The surface that this binder covers, on trans-aconitate 2-methyltransferase, is broad and mixed. Helices rich in tyrosine and tryptophan form one part, a loop with exposed backbone forms another, and a strand carrying both charged and greasy side chains leads into the chain's tail. The sequence shown may be a single domain of the enzyme.

Target sequence: MLQMGGRGNAAEILEVLDAVLENERWSRYFTDFPIPYGFYGPEEYGVWLEKVGIAAVRVELIPKDMIHEGREGLAAWIRTTWLPYTQKVPEGLRGEFIREIVDRYIEKHPPDDQGTAHIRMMRLEVEATTILQPHL

The binder is a small protein of 71 residues, built mostly of strands.

Starting binder sequence: GRFYFKKDGNTVSYSYDDDDDDISVSLYRNKNPDGTYSFKLVIVVDNRRLTFKGTSDDPNHFKLQGDLLPQ

Modelled complex:
Amino acid sequence: MLQMGGRGNAAEILEVLDAVLENERWSRYFTDFPIPYGFYGPEEYGVWLEKVGIAAVRVELIPKDMIHEGREGLAAWIRTTWLPYTQKVPEGLRGEFIREIVDRYIEKHPPDDQGTAHIRMMRLEVEATTILQPHL
Amino acid sequence: GRFYFKKDGNTVSYSYDDDDDDISVSLYRNKNPDGTYSFKLVIVVDNRRLTFKGTSDDPNHFKLQGDLLPQ
Repeated sequence: MLQMGGRGNAAEILEVLDAVLENERWSRYFTDFPIPYGFYGPEEYGVWLEKVGIAAVRVELIPKDMIHEGREGLAAWIRTTWLPYTQKVPEGLRGEFIREIVDRYIEKHPPDDQGTAHIRMMRLEVEATTILQPHL
Repeated sequence: GRFYFKKDGNTVSYSYDDDDDDISVSLYRNKNPDGTYSFKLVIVVDNRRLTFKGTSDDPNHFKLQGDLLPQ
């Protein structure tokens, strides 16, 4: 399990998920569901690195544009990548769940004139030096 | 919180744990056979494990990357 998404990563999908889960049809499967993602910013990473004696030279949030082939591409991505959410829903209902996410996302964020769906992602990058614990 | 340092052959690690804040931070450096260094940074916060990896020719300087979304 690896994480490098930063603050704001996939925010529009997460907003759609929040909206979908306002419906009791879906929210019933998400009782006691801790948010599975820690998308932190430069401030948090700066504090954490300092605790182990690392001097951050650069900690940046970098916007990235992730693209998918319309509705089908987006659905495939959600089916394969958002497993912490989709696996909570009974298998026989997952198709409907994913379709509702896709429909809401596309309604708010229509594909471009080439039919491409765009997802805003945020990559956190760290460049650092060890300033270094003197070895005792 | 508590700091830990360990050196074992080609591997050096620095760790910090703070039970009150439910956080741990660990940096590992391993010297590779080709003379480069592999770095791994592991942060555990709010029961989430964040792992970053990278390599460098310099034992004291590194850049780290991870995936944009967890699996």

In the starting design, the binder's Ile23, Val25, Ile43 and Val45 covered the target's Trp48. Its Arg48 hydrogen-bonded to the backbone of the target's Ile35 and Tyr37, and its sixth strand, from Phe62 onward, paired with the target strand that runs from Met121 to Ala128. All structures and binding effects described here were computed by a model; none was measured. Each candidate was compared with the reference, meaning the best design so far, and took its place only if it ranked better.

The first candidate put phenylalanine in place of Leu50, lysine in place of Pro59 and valine in place of Pro70. Leu50 lay against the target's Gln3, Tyr40 and Tyr45, Pro59 only grazed Thr130, and Pro70 touched Tyr37. The candidate ranked level with the reference, which stayed. Phe50 kept both tyrosines and exchanged Gln3 for Met4, Val70 kept Tyr37, and Lys59 found no steady partner. One greasy side chain probably served about as well as another at position 50.

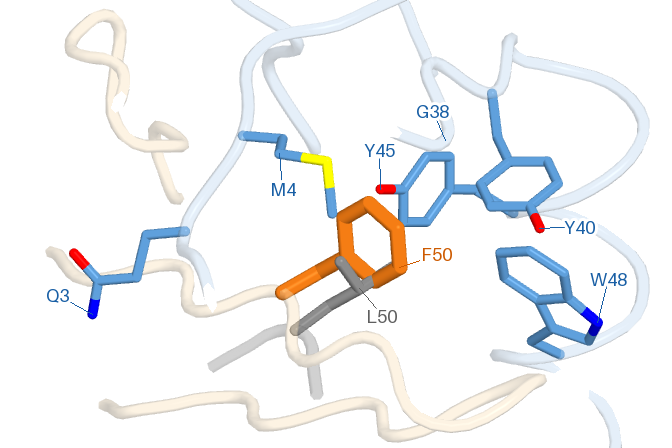
Phenylalanine (orange) in place of the binder's Leu50 (gray), with target residues including Tyr40, Tyr45 and Met4 in blue. Only one of the repeated predictions is pictured each time, with dashes for its possible hydrogen bonds; the text counts only contacts that most of the models share.

Next came glutamate in place of Tyr14 and glutamine in place of Tyr16, neighbors on the second strand. Tyr14 made only slight contact with the target's Val52 and Gln133, while Tyr16 lay on Lys51. The candidate ranked worse, and the reference was kept. Neither new side chain held a steady contact. The likely reason is the lost cover over Lys51, whose long chain suits a tyrosine ring.

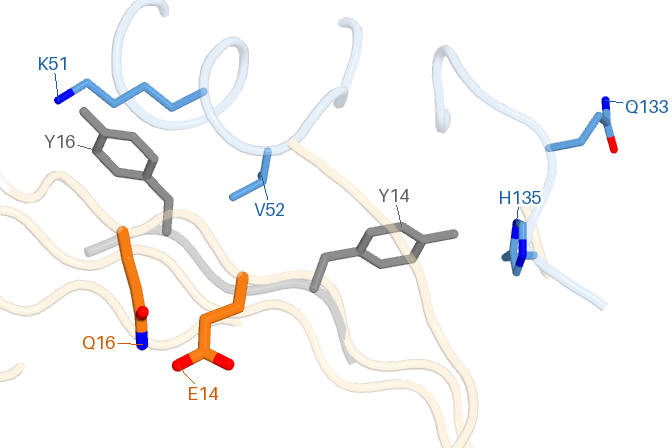
Glutamate in place of Tyr14 and glutamine in place of Tyr16, near the target's Lys51, Val52 and Gln133.

Another candidate carried glutamine in place of Tyr14, arginine in place of Tyr16 and tyrosine in place of Arg48. Arg48 had bonded to the backbone of the target's Ile35 and Tyr37 and to Tyr40, and rested on Tyr37 and Gly38. The predicted effect was neutral, so the reference did not change. Gln14 and Arg16 both bonded to target backbone, and Arg16 still covered Lys51. Tyr48 kept the backbone bonds and spread over residues 35 to 38 and Tyr40. An aromatic ring apparently made up for the lost charge.

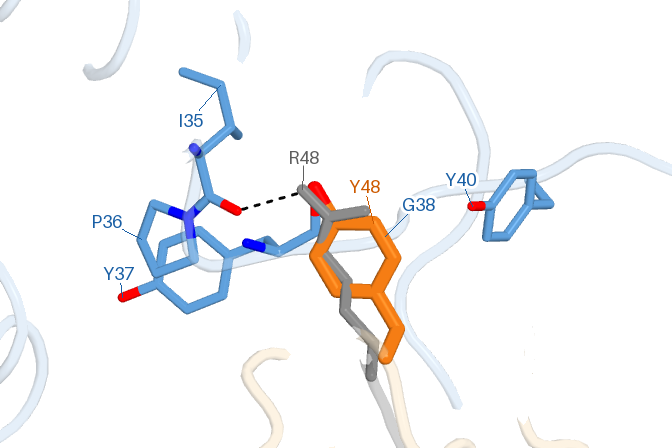
Tyrosine in place of the binder's Arg48, against the target loop from Ile35 to Tyr40.

Valine in place of Tyr14 was then paired with tryptophan in place of Phe62. Tyr14 still had only its slight contacts, and Phe62 covered the target's Ile54 and Ala128 while its backbone paired with Ala128. The predicted effect was positive, and this candidate became the reference. Trp62 kept all of those contacts and added Val126 and Thr130; Val14 met Leu132. The larger aromatic surface of tryptophan may explain the gain, though valine's share cannot be separated.

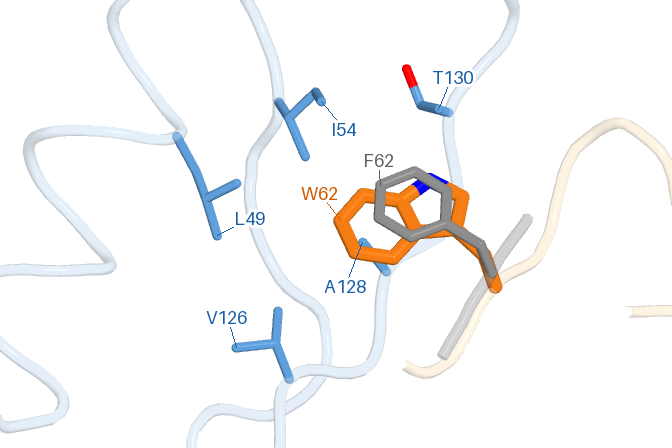
Tryptophan in place of the binder's Phe62, beside the target's Ile54, Val126, Ala128 and Thr130.

The new reference was tested with tyrosine in place of Phe52, glutamine in place of Lys63 and proline in place of Gly66. Phe52 touched the target's Met4 and Tyr45, Lys63 lay on Glu127 with Arg58 close by, and Gly66 paired through its backbone with Gln3 and Met4. The candidate ranked far worse and was dropped. The model could not place its residues reliably, so no new contacts can be described. Proline, which lacks the backbone N–H that strands use for pairing, is a plausible culprit, but not a proven one.

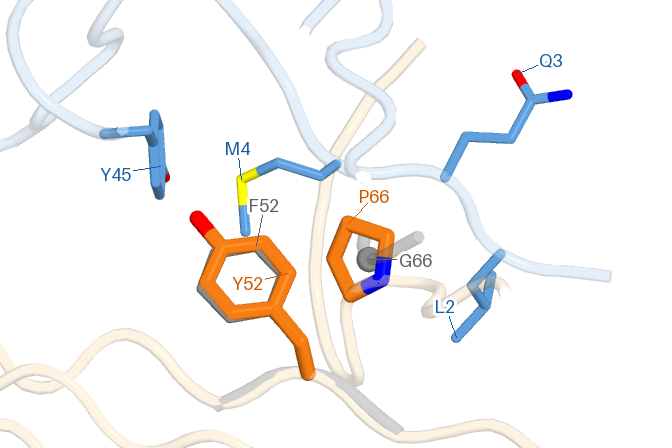
Tyrosine in place of Phe52 and proline in place of Gly66, laid onto the earlier design's pose near the target's Gln3, Met4 and Tyr45.

Leucine in place of Phe5 and tyrosine in place of Val12 were tried together. Phe5 covered the target's Leu132, Gln133 and Pro134, and Val12 also touched Leu132. This pair ranked worse, leaving the reference as it was. Leu5 held only Pro134, Tyr12 brushed Leu132 and Pro134, and the binder's Val14 and Arg29 both let go of Leu132. Thinner greasy cover over the target's tail is the probable reason.

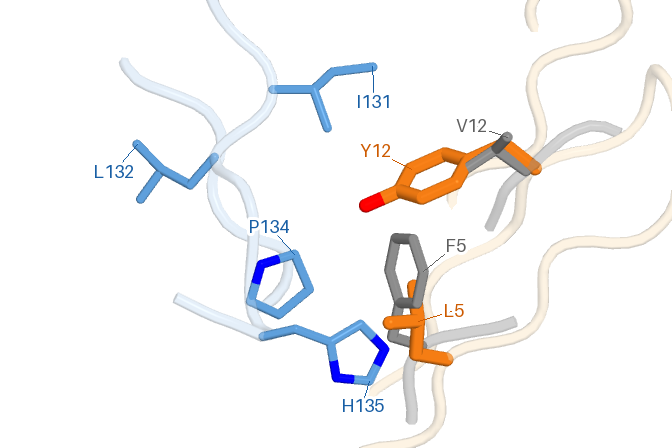
Leucine in place of Phe5 and tyrosine in place of Val12, with the old binder laid onto the new pose near the target's Leu132 and Pro134.

One candidate had phenylalanine in place of Asp67 and isoleucine in place of Leu69. Asp67 paired through its backbone with the target's Gln3, Met4 and Gly5, and Leu69 touched Phe39 and Thr81. It ranked about the same, so nothing was carried forward. Phe67 kept only the backbone bond to Gly5, while Ile69 reached Gln3, Met4, Asn9, Tyr37 and Phe39. Backbone bonds lost at one position may have offset greasy contact won at the other.

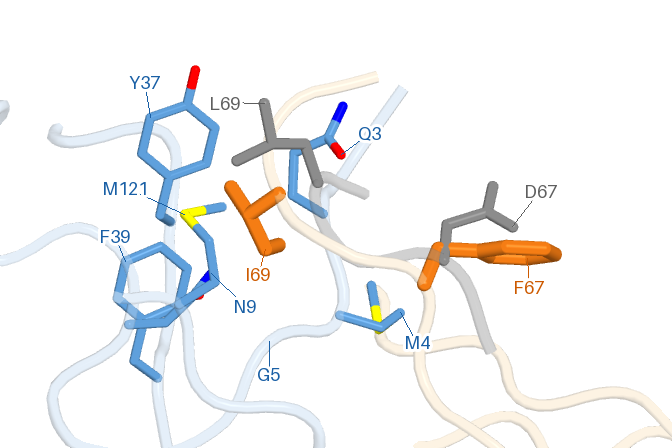
Phenylalanine in place of Asp67 and isoleucine in place of Leu69, among target residues including Gly5, Tyr37 and Phe39.

Tyrosine in place of Leu64 was joined by serine in place of Leu68. Leu64 paired through its backbone with the target's Val126; Leu68 covered Gln3, Met121 and Arg123 and made backbone bonds to Gln3 and Asn9. The predicted effect was negative, and the reference held. Tyr64 kept its pairing and gained Leu2, but Ser68 kept only Met121. With contact won at one position and lost at the other, the drop cannot be assigned to either.

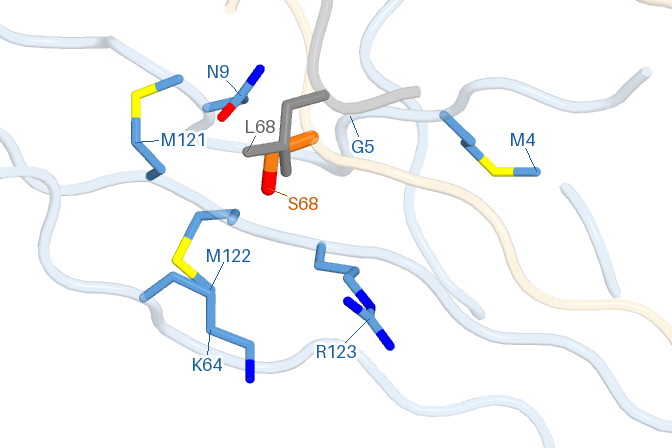
Serine in place of the binder's Leu68, near the target's Asn9, Met121 and Arg123.

Serine in place of Gln65 came with phenylalanine in place of Asp67. Gln65 hydrogen-bonded to the target's Arg123, and Asp67 had the backbone pairing already described. In the ranking, this candidate and the reference were nearly even, so the reference remained. Ser65 lost the bond and touched Glu125, whereas Phe67 now lay across Lys64, Met121, Met122 and Arg123. The new cover may have balanced the lost hydrogen bonds.

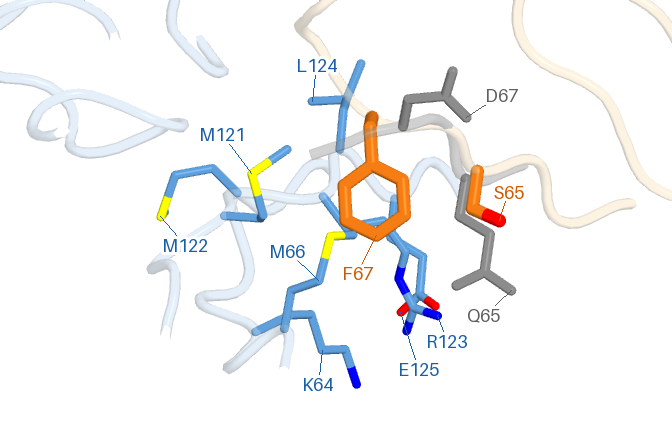
Serine in place of Gln65 and phenylalanine in place of Asp67, with the old binder laid onto the new pose by the target's Lys64, Met121 and Arg123.

Glutamate in place of Gln65 and proline in place of Leu68 followed, altering the same bond to Arg123 and the same broad contacts of Leu68. No clear change was predicted, and the reference stood. Glu65 merely grazed the target's Gln3, and Pro68 had only light contact with Met4, Gly5 and Asn9. These contacts do not explain why so much could be lost without a predicted cost.

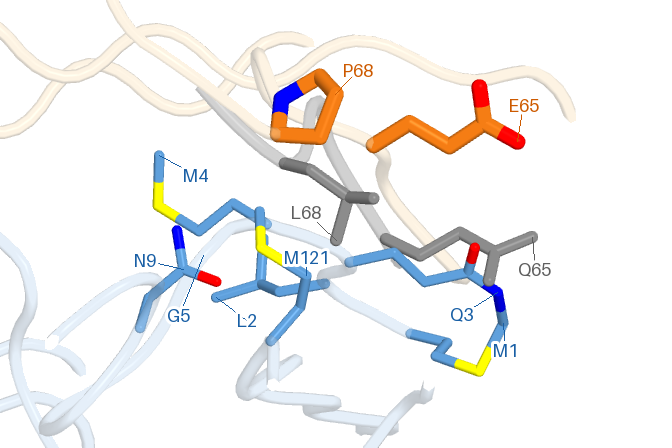
Glutamate in place of Gln65 and proline in place of Leu68, near the target's Gln3, Met4 and Asn9.

Two subtle replacements came next: isoleucine in place of Val25, which sat on the target's Trp48 and Val52, and aspartate in place of Asn60, which paired through its backbone with Thr130 and touched Thr130 and Ile131. The candidate ranked worse and was set aside. Ile25 kept its contacts and added Lys51; Asp60 kept the pairing and Ile131. Such small shifts leave the drop largely unexplained.

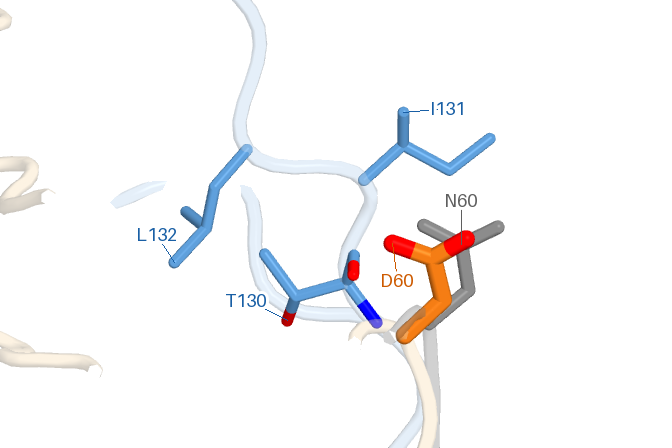
Aspartate in place of the binder's Asn60, beside the target's Thr130, Ile131 and Leu132.

Valine in place of Leu64, serine in place of Gln65 and phenylalanine in place of Asp67 were then combined. The old residues contributed Leu64's pairing with the target's Val126, Gln65's bond to Arg123 and Asp67's backbone bonds. This trio ranked better and became the reference. Val64 kept its pairing, Ser65 bonded to Arg123 and touched Glu125, and Phe67 covered Lys64, Met66, Met121 and Arg123. The same serine and phenylalanine without the valine had only ranked level, so Val64 seems to have tipped the balance. Valine's branched shape is at home in strands.

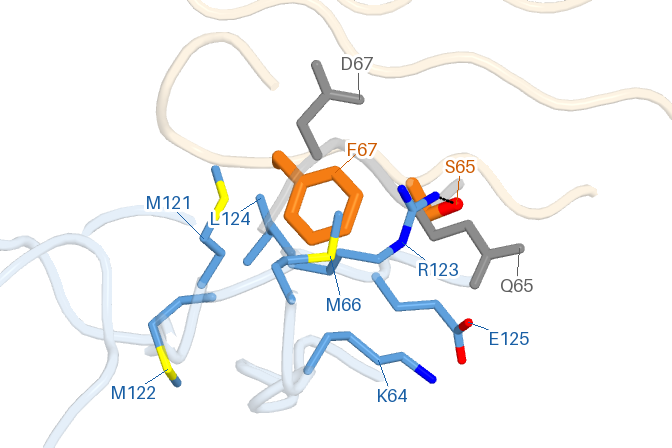
Serine in place of Gln65 and phenylalanine in place of Asp67, with the old binder laid onto the new pose by the target's Met66, Met121 and Arg123.

Threonine in place of Ser15 and proline in place of Ser65 were tested on that design. Ser15 hardly met the target's Val52, and Ser65 held Arg123 and Glu125. The candidate ranked far worse, so the reference was retained. The binder shifted on the surface, Pro65 only skimmed Met1 and Leu2, and Phe5 lost Gln133 and Pro134. Proline is again a poor fit for a strand, which may be the cause.

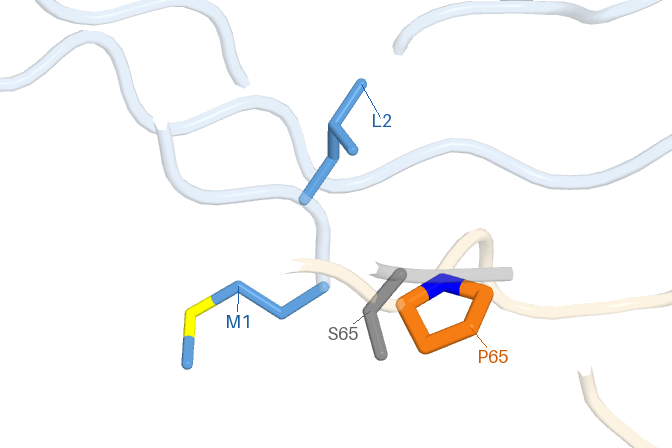
Proline in place of Ser65, with the old binder laid onto the new pose near the target's Met1 and Leu2.

Lysine in place of Phe3 was combined with isoleucine in place of Leu69. Phe3 touched the target's Val52 and His135; Leu69 touched Ala10, Leu14 and Trp82. The predicted effect was negligible, and the reference stayed in place. Lys3 kept Val52 but lost His135, while Ile69 kept Trp82 and exchanged the other two for Met121. Lysine's long carbon chain can still cover a valine, which may be why little changed.

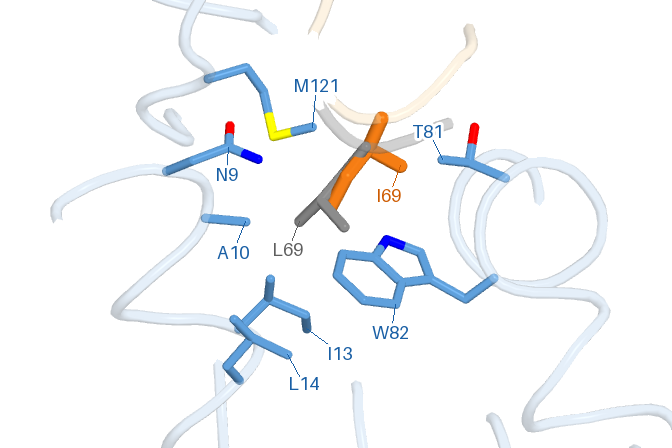
Isoleucine in place of the binder's Leu69, near the target's Ala10, Leu14, Trp82 and Met121.

Glutamate in place of Asp46 and methionine in place of Lys63 formed another pair. Asp46 hydrogen-bonded to the target's Tyr40, and Lys63 lay on Glu127 with the like charge of Arg58 nearby. The result was a tie, and the reference was unchanged. Glu46 kept the bond and also rested on Tyr40; Met63 still touched Glu127. Removing the lysine's charge gave up an attraction and a repulsion together, which may have cancelled out.

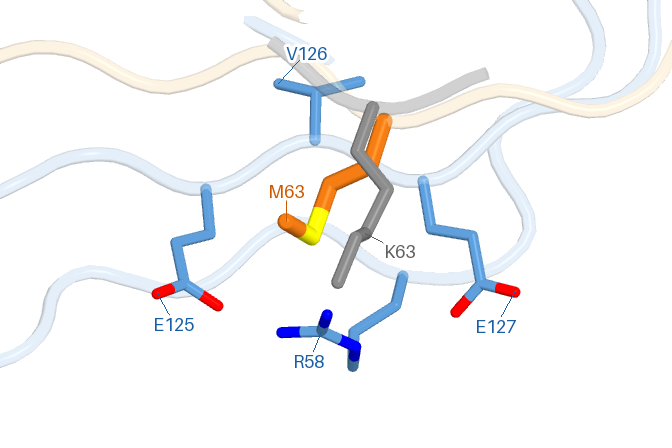
Methionine in place of the binder's Lys63, between the target's Arg58 and Glu127.

A triple replacement put isoleucine in place of Leu41, alanine in place of Asp46 and aspartate in place of Pro59. Leu41 sat on the target's Leu49, Asp46 bonded to Tyr40, and Pro59 skirted Thr130. The candidate ranked far worse, and the reference survived. Its residues could not be placed with confidence, so neither the contacts nor any one replacement accounts for the fall.

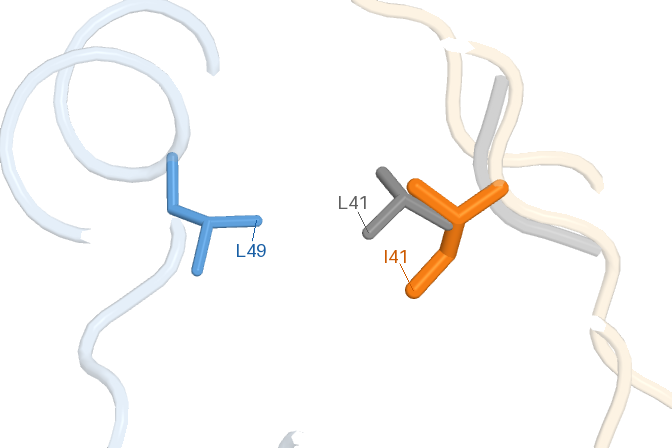
Isoleucine in place of the binder's Leu41, laid onto the earlier design's pose beside the target's Leu49.

Glutamine in place of Leu50 was tried with isoleucine in place of Leu69. Leu50 touched the target's Tyr45, and Leu69 again lay by Ala10, Leu14 and Trp82. The predicted effect was positive, and the pair was carried forward as the new reference. Gln50 hydrogen-bonded to Tyr45, and Ile69 covered Tyr37, Trp82 and Met121. A polar side chain can satisfy a tyrosine's hydroxyl group, a plausible source of the gain, although Ile69 may have contributed.

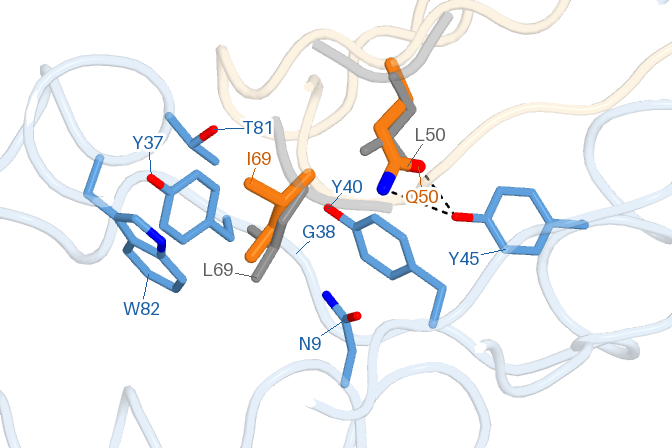
Glutamine in place of Leu50 and isoleucine in place of Leu69, near the target's Tyr37, Tyr45 and Trp82.

Arginine in place of Phe5 and valine in place of Arg48 were introduced together. Phe5 covered the target's Gln133 and Pro134, and Arg48 bonded to the backbone of Ile35 and Tyr37 while resting on Pro36 and Tyr37. The ranking barely moved, and the reference remained. Arg5 reached Leu136 instead, and Val48 lost the hydrogen bonds but still covered Pro36 and Tyr37. That remaining greasy contact may have limited the cost.

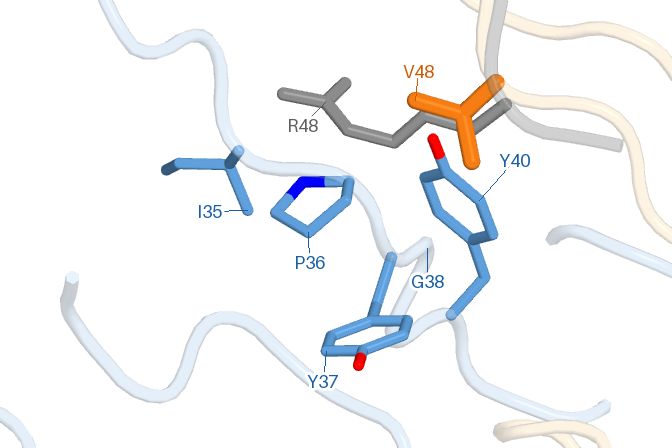
Valine in place of the binder's Arg48, against the target's Ile35, Pro36 and Tyr37.

Phenylalanine in place of His61 was paired with lysine in place of Phe67. His61 hydrogen-bonded to the target's Glu127 and touched Thr129, and Phe67 covered Lys64, Met66, Met121 and Arg123. The candidate ranked far worse and was rejected. The binder shifted, Phe61 only brushed Thr129 and Thr130, and Lys67 found no steady partner. A positive charge near Lys64 and Arg123 would be repelled, a likely part of the loss.

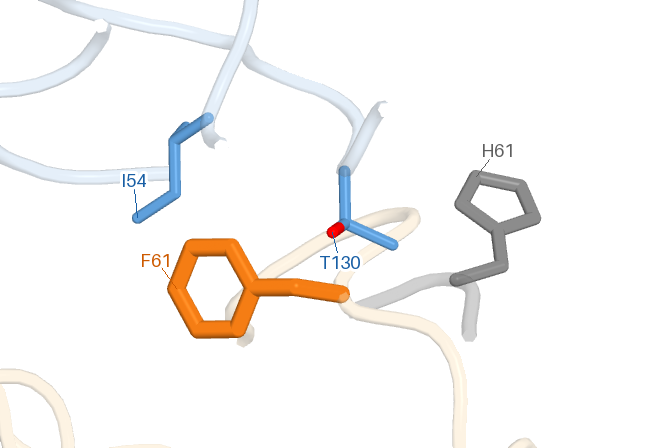
Phenylalanine in place of the binder's His61, with the old binder laid onto the new pose near the target's Ile54 and Thr130.

The best design overall was therefore the one that gained Gln50 and Ile69. It also carried Val14, Trp62, Val64, Ser65 and Phe67, and it ranked far better than the starting design, with a confidently predicted interface.

Final binder sequence: GRFYFKKDGNTVSVSYDDDDDDISVSLYRNKNPDGTYSFKLVIVVDNRRQTFKGTSDDPNHWKVSGFLIPQ

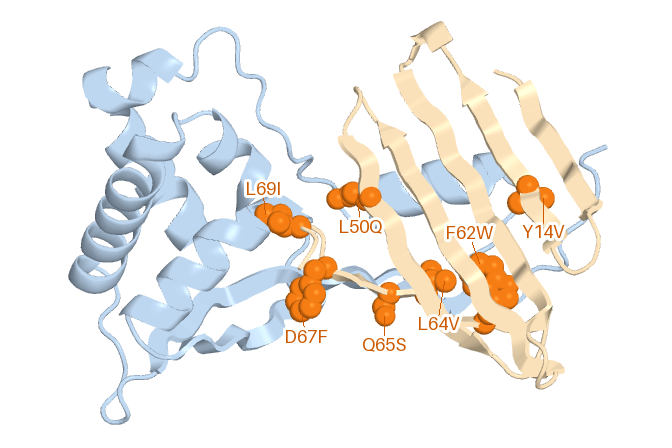
The whole final complex, with the target in pale blue, the binder in pale orange and the side chains that differ from the start as orange spheres.

For this target, the predictions favor a binder whose sixth strand pairs closely with target residues 122 to 128. There, position 62 wants a large aromatic side chain over Ile54 and Ala128, position 64 a compact branched one, and position 67 an aromatic one over Lys64, Met66, Met121 and Arg123, not a lysine. Prolines at 65 and 66 are best avoided: both appeared in candidates that fell far, though never alone. Greasy residues at 23, 25, 43 and 45 cover Trp48 in the final design, but only position 25 was varied. Position 50 gained most with a polar partner for Tyr45, in company with Ile69. Position 16 should keep some cover on Lys51. Position 48 tolerated arginine, tyrosine or valine, all touching Tyr37. Toward the tail, His61 is worth keeping for Glu127, and so is greasy cover over Leu132, though the evidence for each comes from paired replacements.